Arginine side chains are awkward things to bind, since they are long, flexible and charged, and are already well served by water. The site considered here, on a MarR family winged helix-turn-helix transcriptional regulator from Rhodococcus, displayed them among the small residues of a helix, beside a loop and neighbouring strands. The binder was a nanobody, numbered sequentially along its chain. All structures and binding effects described here were computed, and none was measured.

Target sequence: MQLLDIHHRLGLEHRTLTRTIDSALRRHGLTHAKFEILDALVSATTAMAIVPLATKLQRHWTTTSSTVERLEAQGLVTRNKNPDNRRQSLVETTARGRAVYSAAQQSLLTLIESP

Starting nanobody: QVQLVESGGGLVQAGGSLRLSCAASRSTIRYYVIGWYRQAPGKQRELVADIDSNGRTGYADSVKGRFTIARDNAKNTAYLQMNSLKPEDTAVYYCNALNEYNVDEELWGQGTQVTVSS

This is the structural model for those sequences.
Amino acid sequence: MQLLDIHHRLGLEHRTLTRTIDSALRRHGLTHAKFEILDALVSATTAMAIVPLATKLQRHWTTTSSTVERLEAQGLVTRNKNPDNRRQSLVETTARGRAVYSAAQQSLLTLIESP
Amino acid sequence: QVQLVESGGGLVQAGGSLRLSCAASRSTIRYYVIGWYRQAPGKQRELVADIDSNGRTGYADSVKGRFTIARDNAKNTAYLQMNSLKPEDTAVYYCNALNEYNVDEELWGQGTQVTVSS
Repeated sequence: MQLLDIHHRLGLEHRTLTRTIDSALRRHGLTHAKFEILDALVSATTAMAIVPLATKLQRHWTTTSSTVERLEAQGLVTRNKNPDNRRQSLVETTARGRAVYSAAQQSLLTLIESP
Repeated sequence: QVQLVESGGGLVQAGGSLRLSCAASRSTIRYYVIGWYRQAPGKQRELVADIDSNGRTGYADSVKGRFTIARDNAKNTAYLQMNSLKPEDTAVYYCNALNEYNVDEELWGQGTQVTVSS
């Protein structure tokens, strides 16, 4: 009885937090998936190929590739040929992408500090 | 109101060089990401090079080793040095400035034509 009630309350809190995070990211033209990719690329010191990026995010490579295409269309990342393997594309942030990521990260921090 | 004014475009033979300038009026570029974009007829606008406020640069593969972006915050101006120009570089080049502290503040120049003849 108390365990089921605790589980229900955690579910409500999770959905509320998720909606709040999504709203803050949407203001910057981002989804949660787009933000995760930008975060991974900013945290990496080098450009990343799609499969390693997808593995880091625990997502399927086709989903990751689709999200990277959308980010590229926004001008937030670029895909360039790997000079050591021209069949492979490497993904890295643009200066615009880093600025948008920083603004989004600050919006999320503001939610934590001023609920 | 802040305005971006591009200059330095023109007609040049293949293998030649041009230097594009992007000057900001009535405001500093210190807090801005500066980007050069180009658009050829019938193609989508593409990022050519960018530079953030810390001087970190990025280049499209098609221009790496030939183009150099720079900024001079004291002169409120950014530059794109274009060497070893190819006919494929023919496009209208646009300067873009994005405020790093307010990414809703974005400015575009009107564009400058670069034509590379063979």

In the starting model, the target's Arg96 formed a salt bridge with the binder's Glu106, hydrogen-bonded to Asn96 and lay against Leu98, all in CDR3. The target's Arg98 met Asp52 and Arg56 of CDR2. Each round altered the best design so far and was compared with it.

The first round put arginine in place of Glu106, and the predicted effect was strongly negative. The glutamate had paired with the target's Arg96, whereas the variant could not be placed on the target with confidence. The charge reversal probably turned attraction into repulsion.

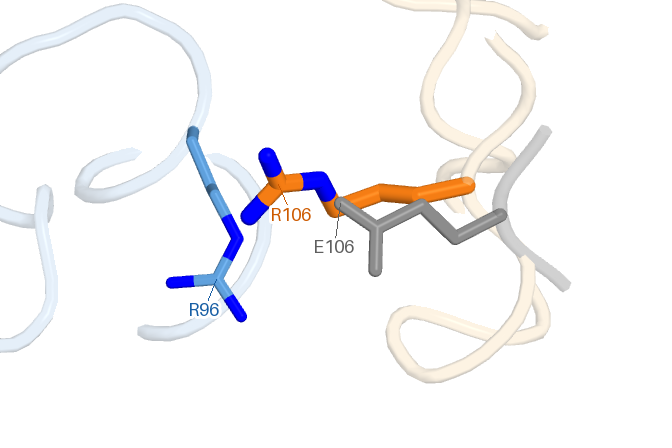
Arginine in place of Glu106 near the target's Arg96, with the old side chain gray, the new one orange and target residues blue. Each close-up shows one of several predicted models, with close polar atoms joined by dashes; the description keeps to bonds found in a majority of the models.

Glutamate in place of Asn54, together with aspartate in place of Glu106, was expected to enhance affinity. Position 54, in CDR2, made no steady contact with either side chain. The shorter acid at 106 kept the salt bridge to the target's Arg96, and the framework's Asp61 gained a hydrogen bond from its backbone to the target's Asn80. Neither substitution could be credited alone, and both were carried forward.

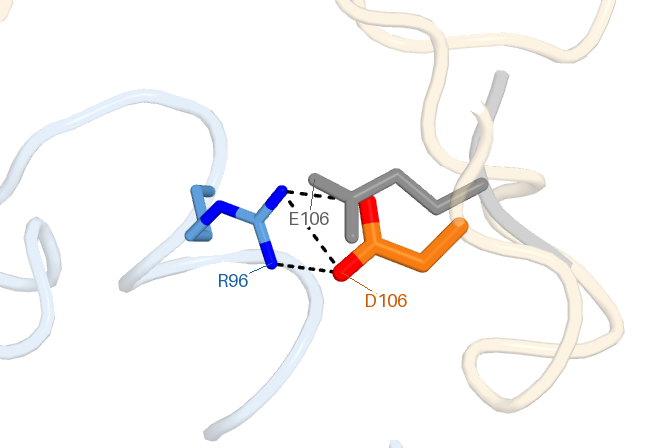
Aspartate in place of Glu106, with the target's Arg96.

With tyrosine in place of Asp52 and asparagine in place of Asp106, the predicted effect was strongly negative. The aspartates had formed salt bridges with the target's Arg98 and Arg96, respectively, and no reliable binding mode remained. Neutral groups can accept hydrogen bonds but cannot balance an arginine's charge, a likely explanation, although the two losses could not be separated.

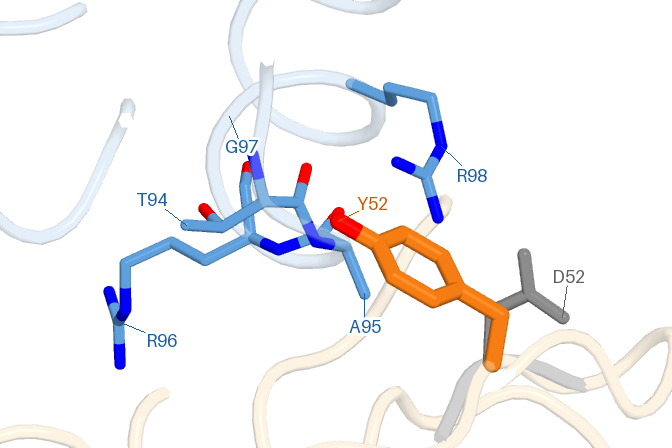
Tyrosine in place of Asp52, laid onto the earlier design's pose, near the target's Thr94 to Arg98.

The next round combined glutamate in place of Asp52 with glutamine in place of Arg56, and was expected to reduce affinity greatly. Glu52 preserved the salt bridge to the target's Arg98 and also rested against its Ala95. Arg56 had lain against Arg98 despite their like charges, but glutamine only grazed it. That lost packing, or the longer acid, may have been responsible.

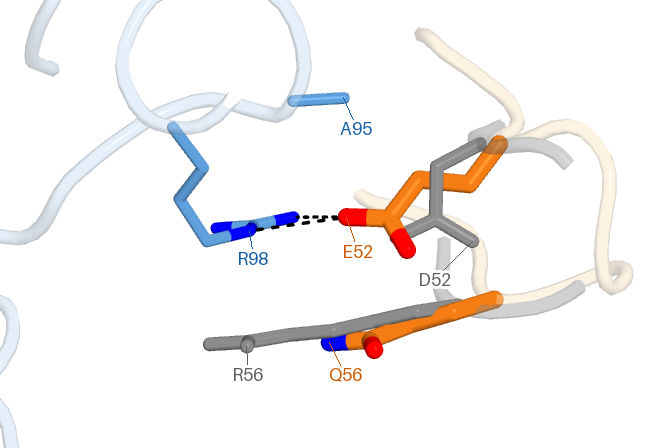
Glutamate in place of Asp52 and glutamine in place of Arg56, with the target's Ala95 and Arg98.

Proline in place of Asp50 and histidine in place of Asp106 together had a large negative predicted effect. Asp50, in CDR2, had touched the target's Ala95 and hydrogen-bonded to its backbone, while Asp106 had paired with the target's Arg96. The variant had no convincing placement. Proline lacks a polar side chain and histidine lacks negative charge, so either could have contributed.

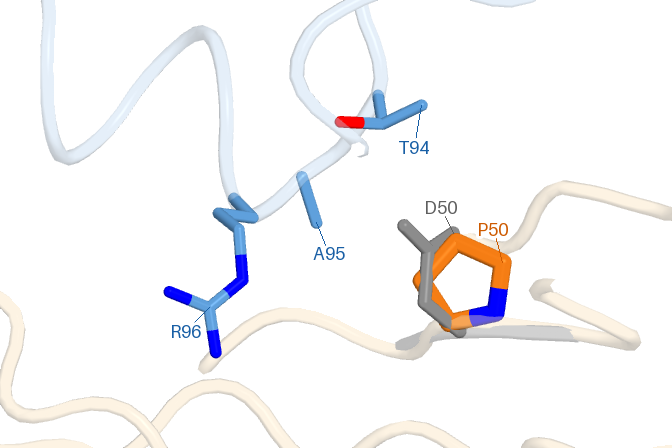
Proline in place of Asp50, laid onto the earlier design's pose, with the target's Thr94, Ala95 and Arg96.

Phenylalanine in place of Asp52, paired with glutamine in place of Leu98, was expected to reduce affinity sharply. The modelled complex became uncertain. The pair removed the counter-charge for the target's Arg98 and made the surface against its Arg96 more polar, and their separate costs were unknown.

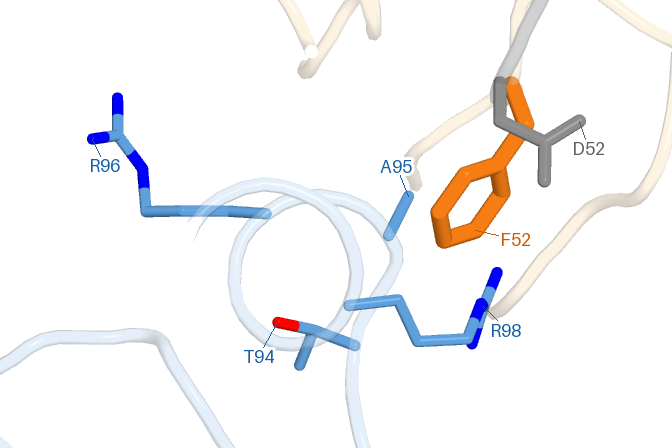
Phenylalanine in place of Asp52, laid onto the earlier design's pose, with the target's Thr94, Ala95, Arg96 and Arg98.

For asparagine in place of Tyr31, the predicted effect was neutral. Neither side chain at this CDR1 position touched the target steadily. A hydrogen bond between the framework's Tyr37 and the target's Arg96 disappeared without evident cost, and the best design so far was kept.

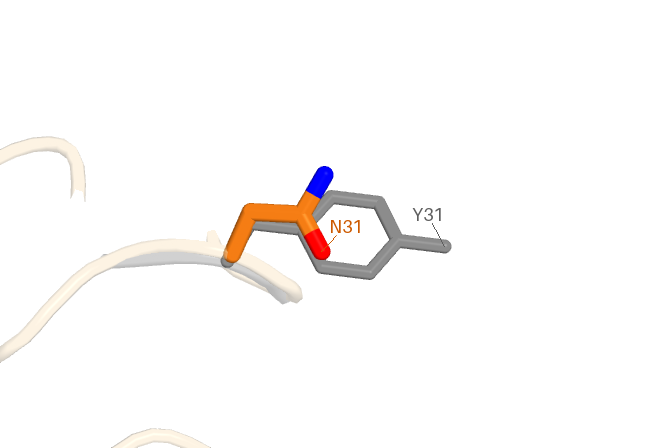
Asparagine in place of Tyr31, with no target residue close enough to draw.

Serine in place of Thr28 was expected to leave affinity essentially unchanged. The substitution removed a methyl group from a CDR1 residue that had no steady target contact before or after. It was not carried forward.

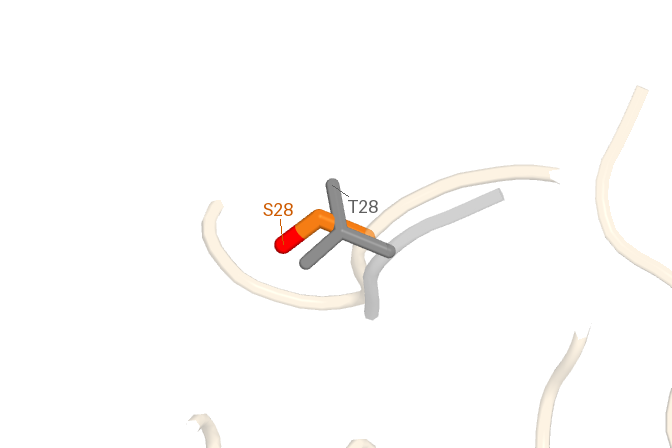
Serine in place of Thr28, with no target residue close enough to draw.

When tryptophan was put in place of Arg56, the predicted effect was strongly negative. The arginine had packed against the target's Arg98, and the variant found no dependable fit. An indole ring can stack favorably on an arginine, but its rigid shape may not have suited the geometry here.

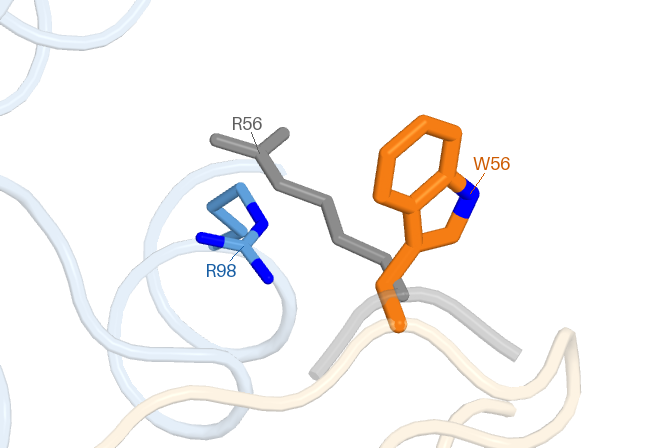
Tryptophan in place of Arg56, with the target's Arg98.

Methionine in place of Arg56 was expected to reduce affinity substantially. It removed the like charge beside the target's Arg98 but scarcely reached that residue. Flat guanidinium groups can stack on one another despite their charges, particularly with an acid such as Asp52 nearby, and such packing may have outweighed the repulsion.

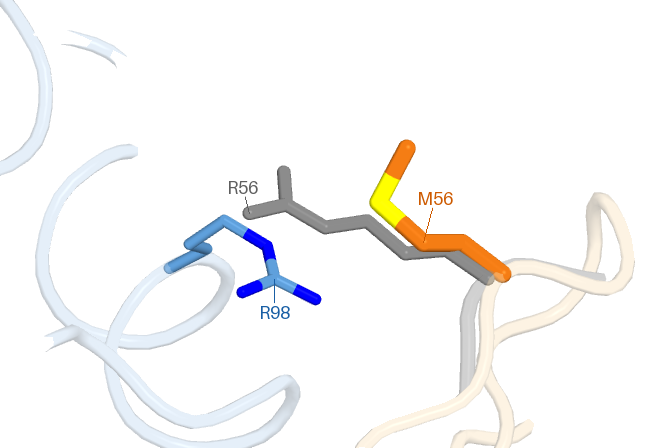
Methionine in place of Arg56, with the target's Arg98.

Lysine in place of Arg30, combined with methionine in place of Ile34, had a positive predicted effect. Neither CDR1 position contacted the target steadily, before or after. Elsewhere, the binder's Asp50 gained packing against the target's Thr94 and a hydrogen bond to the backbone of its Arg96, while Asp61 lost its bond to the backbone of the target's Lys81. Any benefit was presumably indirect and could not be assigned to either substitution. Both were carried forward.

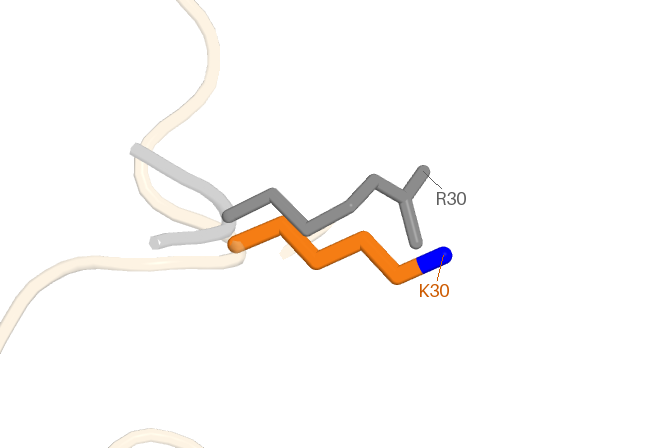
Lysine in place of Arg30, with no target residue close enough to draw.

A further round put threonine in place of Arg56, with a large negative predicted effect. The short side chain hardly met the target's Arg98, and the binder's Asp50 lost its contact with the target's Thr94. This again suggested that arginine's reach and flat end mattered.

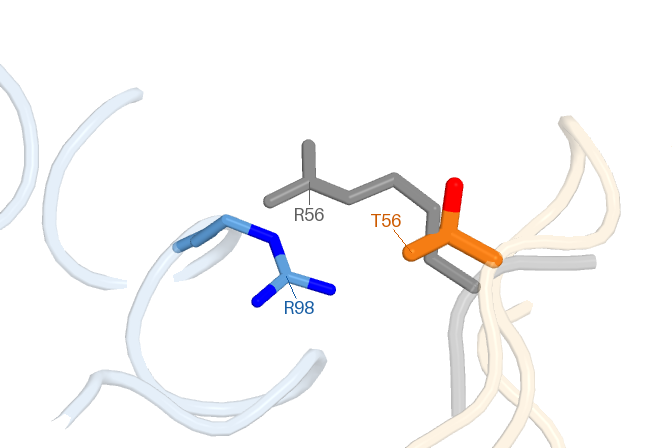
Threonine in place of Arg56, with the target's Arg98.

Serine in place of Gly58 was expected to enhance affinity. Glycine at this CDR2 position had made no steady contact, whereas serine nestled against Thr94 in the target's loop. The binder's Asp61 also regained its hydrogen bond to the backbone of the target's Lys81. The small side chain appeared to fill unused space without crowding it, and was carried forward.

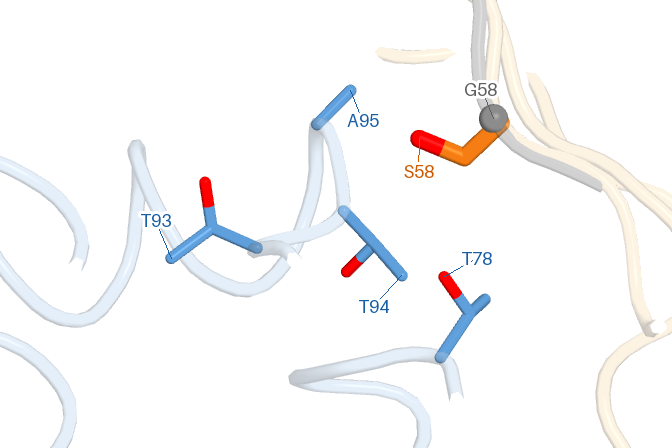
Serine in place of Gly58, with the target's Thr78, Thr93, Thr94 and Ala95.

The predicted effect of valine in place of Asp50, with lysine in place of Arg56, was strongly negative. No trustworthy complex emerged. Valine could not reproduce the aspartate's hydrogen bonds to the backbone of the target's Ala95 and Arg96. Lysine kept the charge at 56 but lacked the flat group that may have rested on the target's Arg98. Either loss might have been decisive.

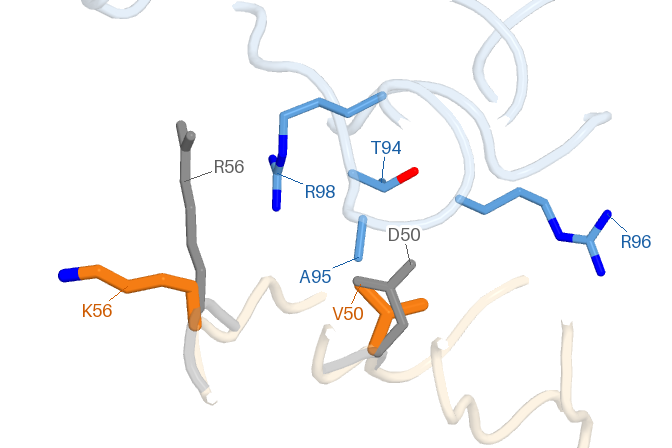
Valine in place of Asp50 and lysine in place of Arg56, laid onto the earlier design's pose, with the target's Thr94, Ala95, Arg96 and Arg98.

Aspartate in place of Leu98 was expected to reduce affinity greatly. Leucine had packed against the target's Arg96, and the variant's position on the target was uncertain. Although an acid might seem a natural partner, arginine also has a hydrocarbon stem, and this position apparently needed nonpolar bulk more than charge.

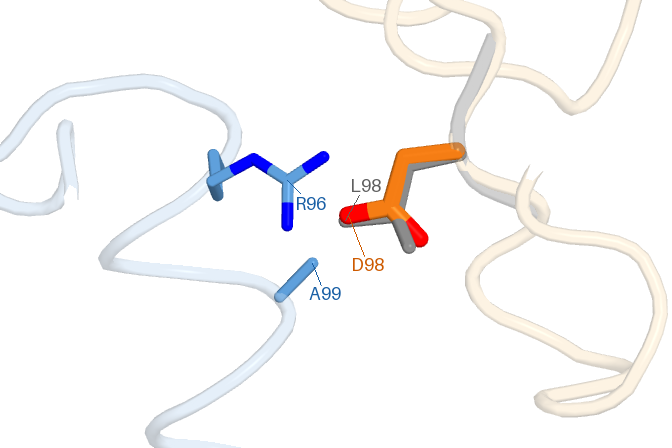
Aspartate in place of Leu98, laid onto the earlier design's pose, with the target's Arg96 and Ala99.

With arginine in place of Asp106, the predicted effect was strongly negative. The salt bridge to the target's Arg96 gave way to a close approach of like charges, and the binder's Asp61 lost its bond to the backbone of the target's Lys81. Unlike position 56, this position seemed to need an acid.

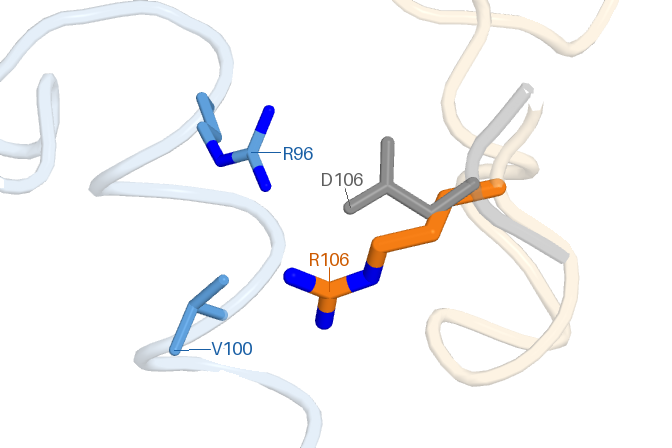
Arginine in place of Asp106, with the target's Arg96 and Val100.

The best design overall was the one made by adding Ser58, and it also carried Lys30, Met34, Glu54 and Asp106. Its interface was modelled with confidence, and its predicted affinity was far better than that of the starting nanobody.

Final nanobody: QVQLVESGGGLVQAGGSLRLSCAASRSTIKYYVMGWYRQAPGKQRELVADIDSEGRTSYADSVKGRFTIARDNAKNTAYLQMNSLKPEDTAVYYCNALNEYNVDEDLWGQGTQVTVSS

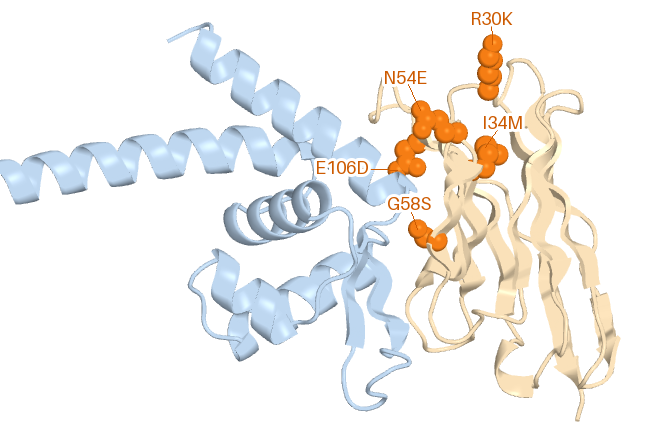
The whole final complex, with the target pale blue, the binder pale orange and side chains that differ from the start as orange spheres.

The predictions favored a binder that met the target's Arg96 and Arg98 with both charge and packing. Arg96 called for an acid at binder position 106 and nonpolar leucine at 98, with Tyr37 and Asn96 supplying hydrogen bonds. Arg98 was best served by aspartate at 52 and arginine at 56. Near the start of the helix, small serine at 58 suited the target's Thr94, and aspartate at 50 bonded to the backbone, although positions 50 and 52 were only ever changed alongside others. The binder's Val33, Leu47 and Val103 supplied nonpolar contacts and Asp61 engaged the target's Asn80 and Lys81, but none of these was varied.

The predictions argued against removing the interface acids, placing a positive charge at 106 or an acid at 98, and replacing Arg56 merely because it lay beside a like charge. Positions 28 and 31, which made no steady contact, tolerated the substitutions tried.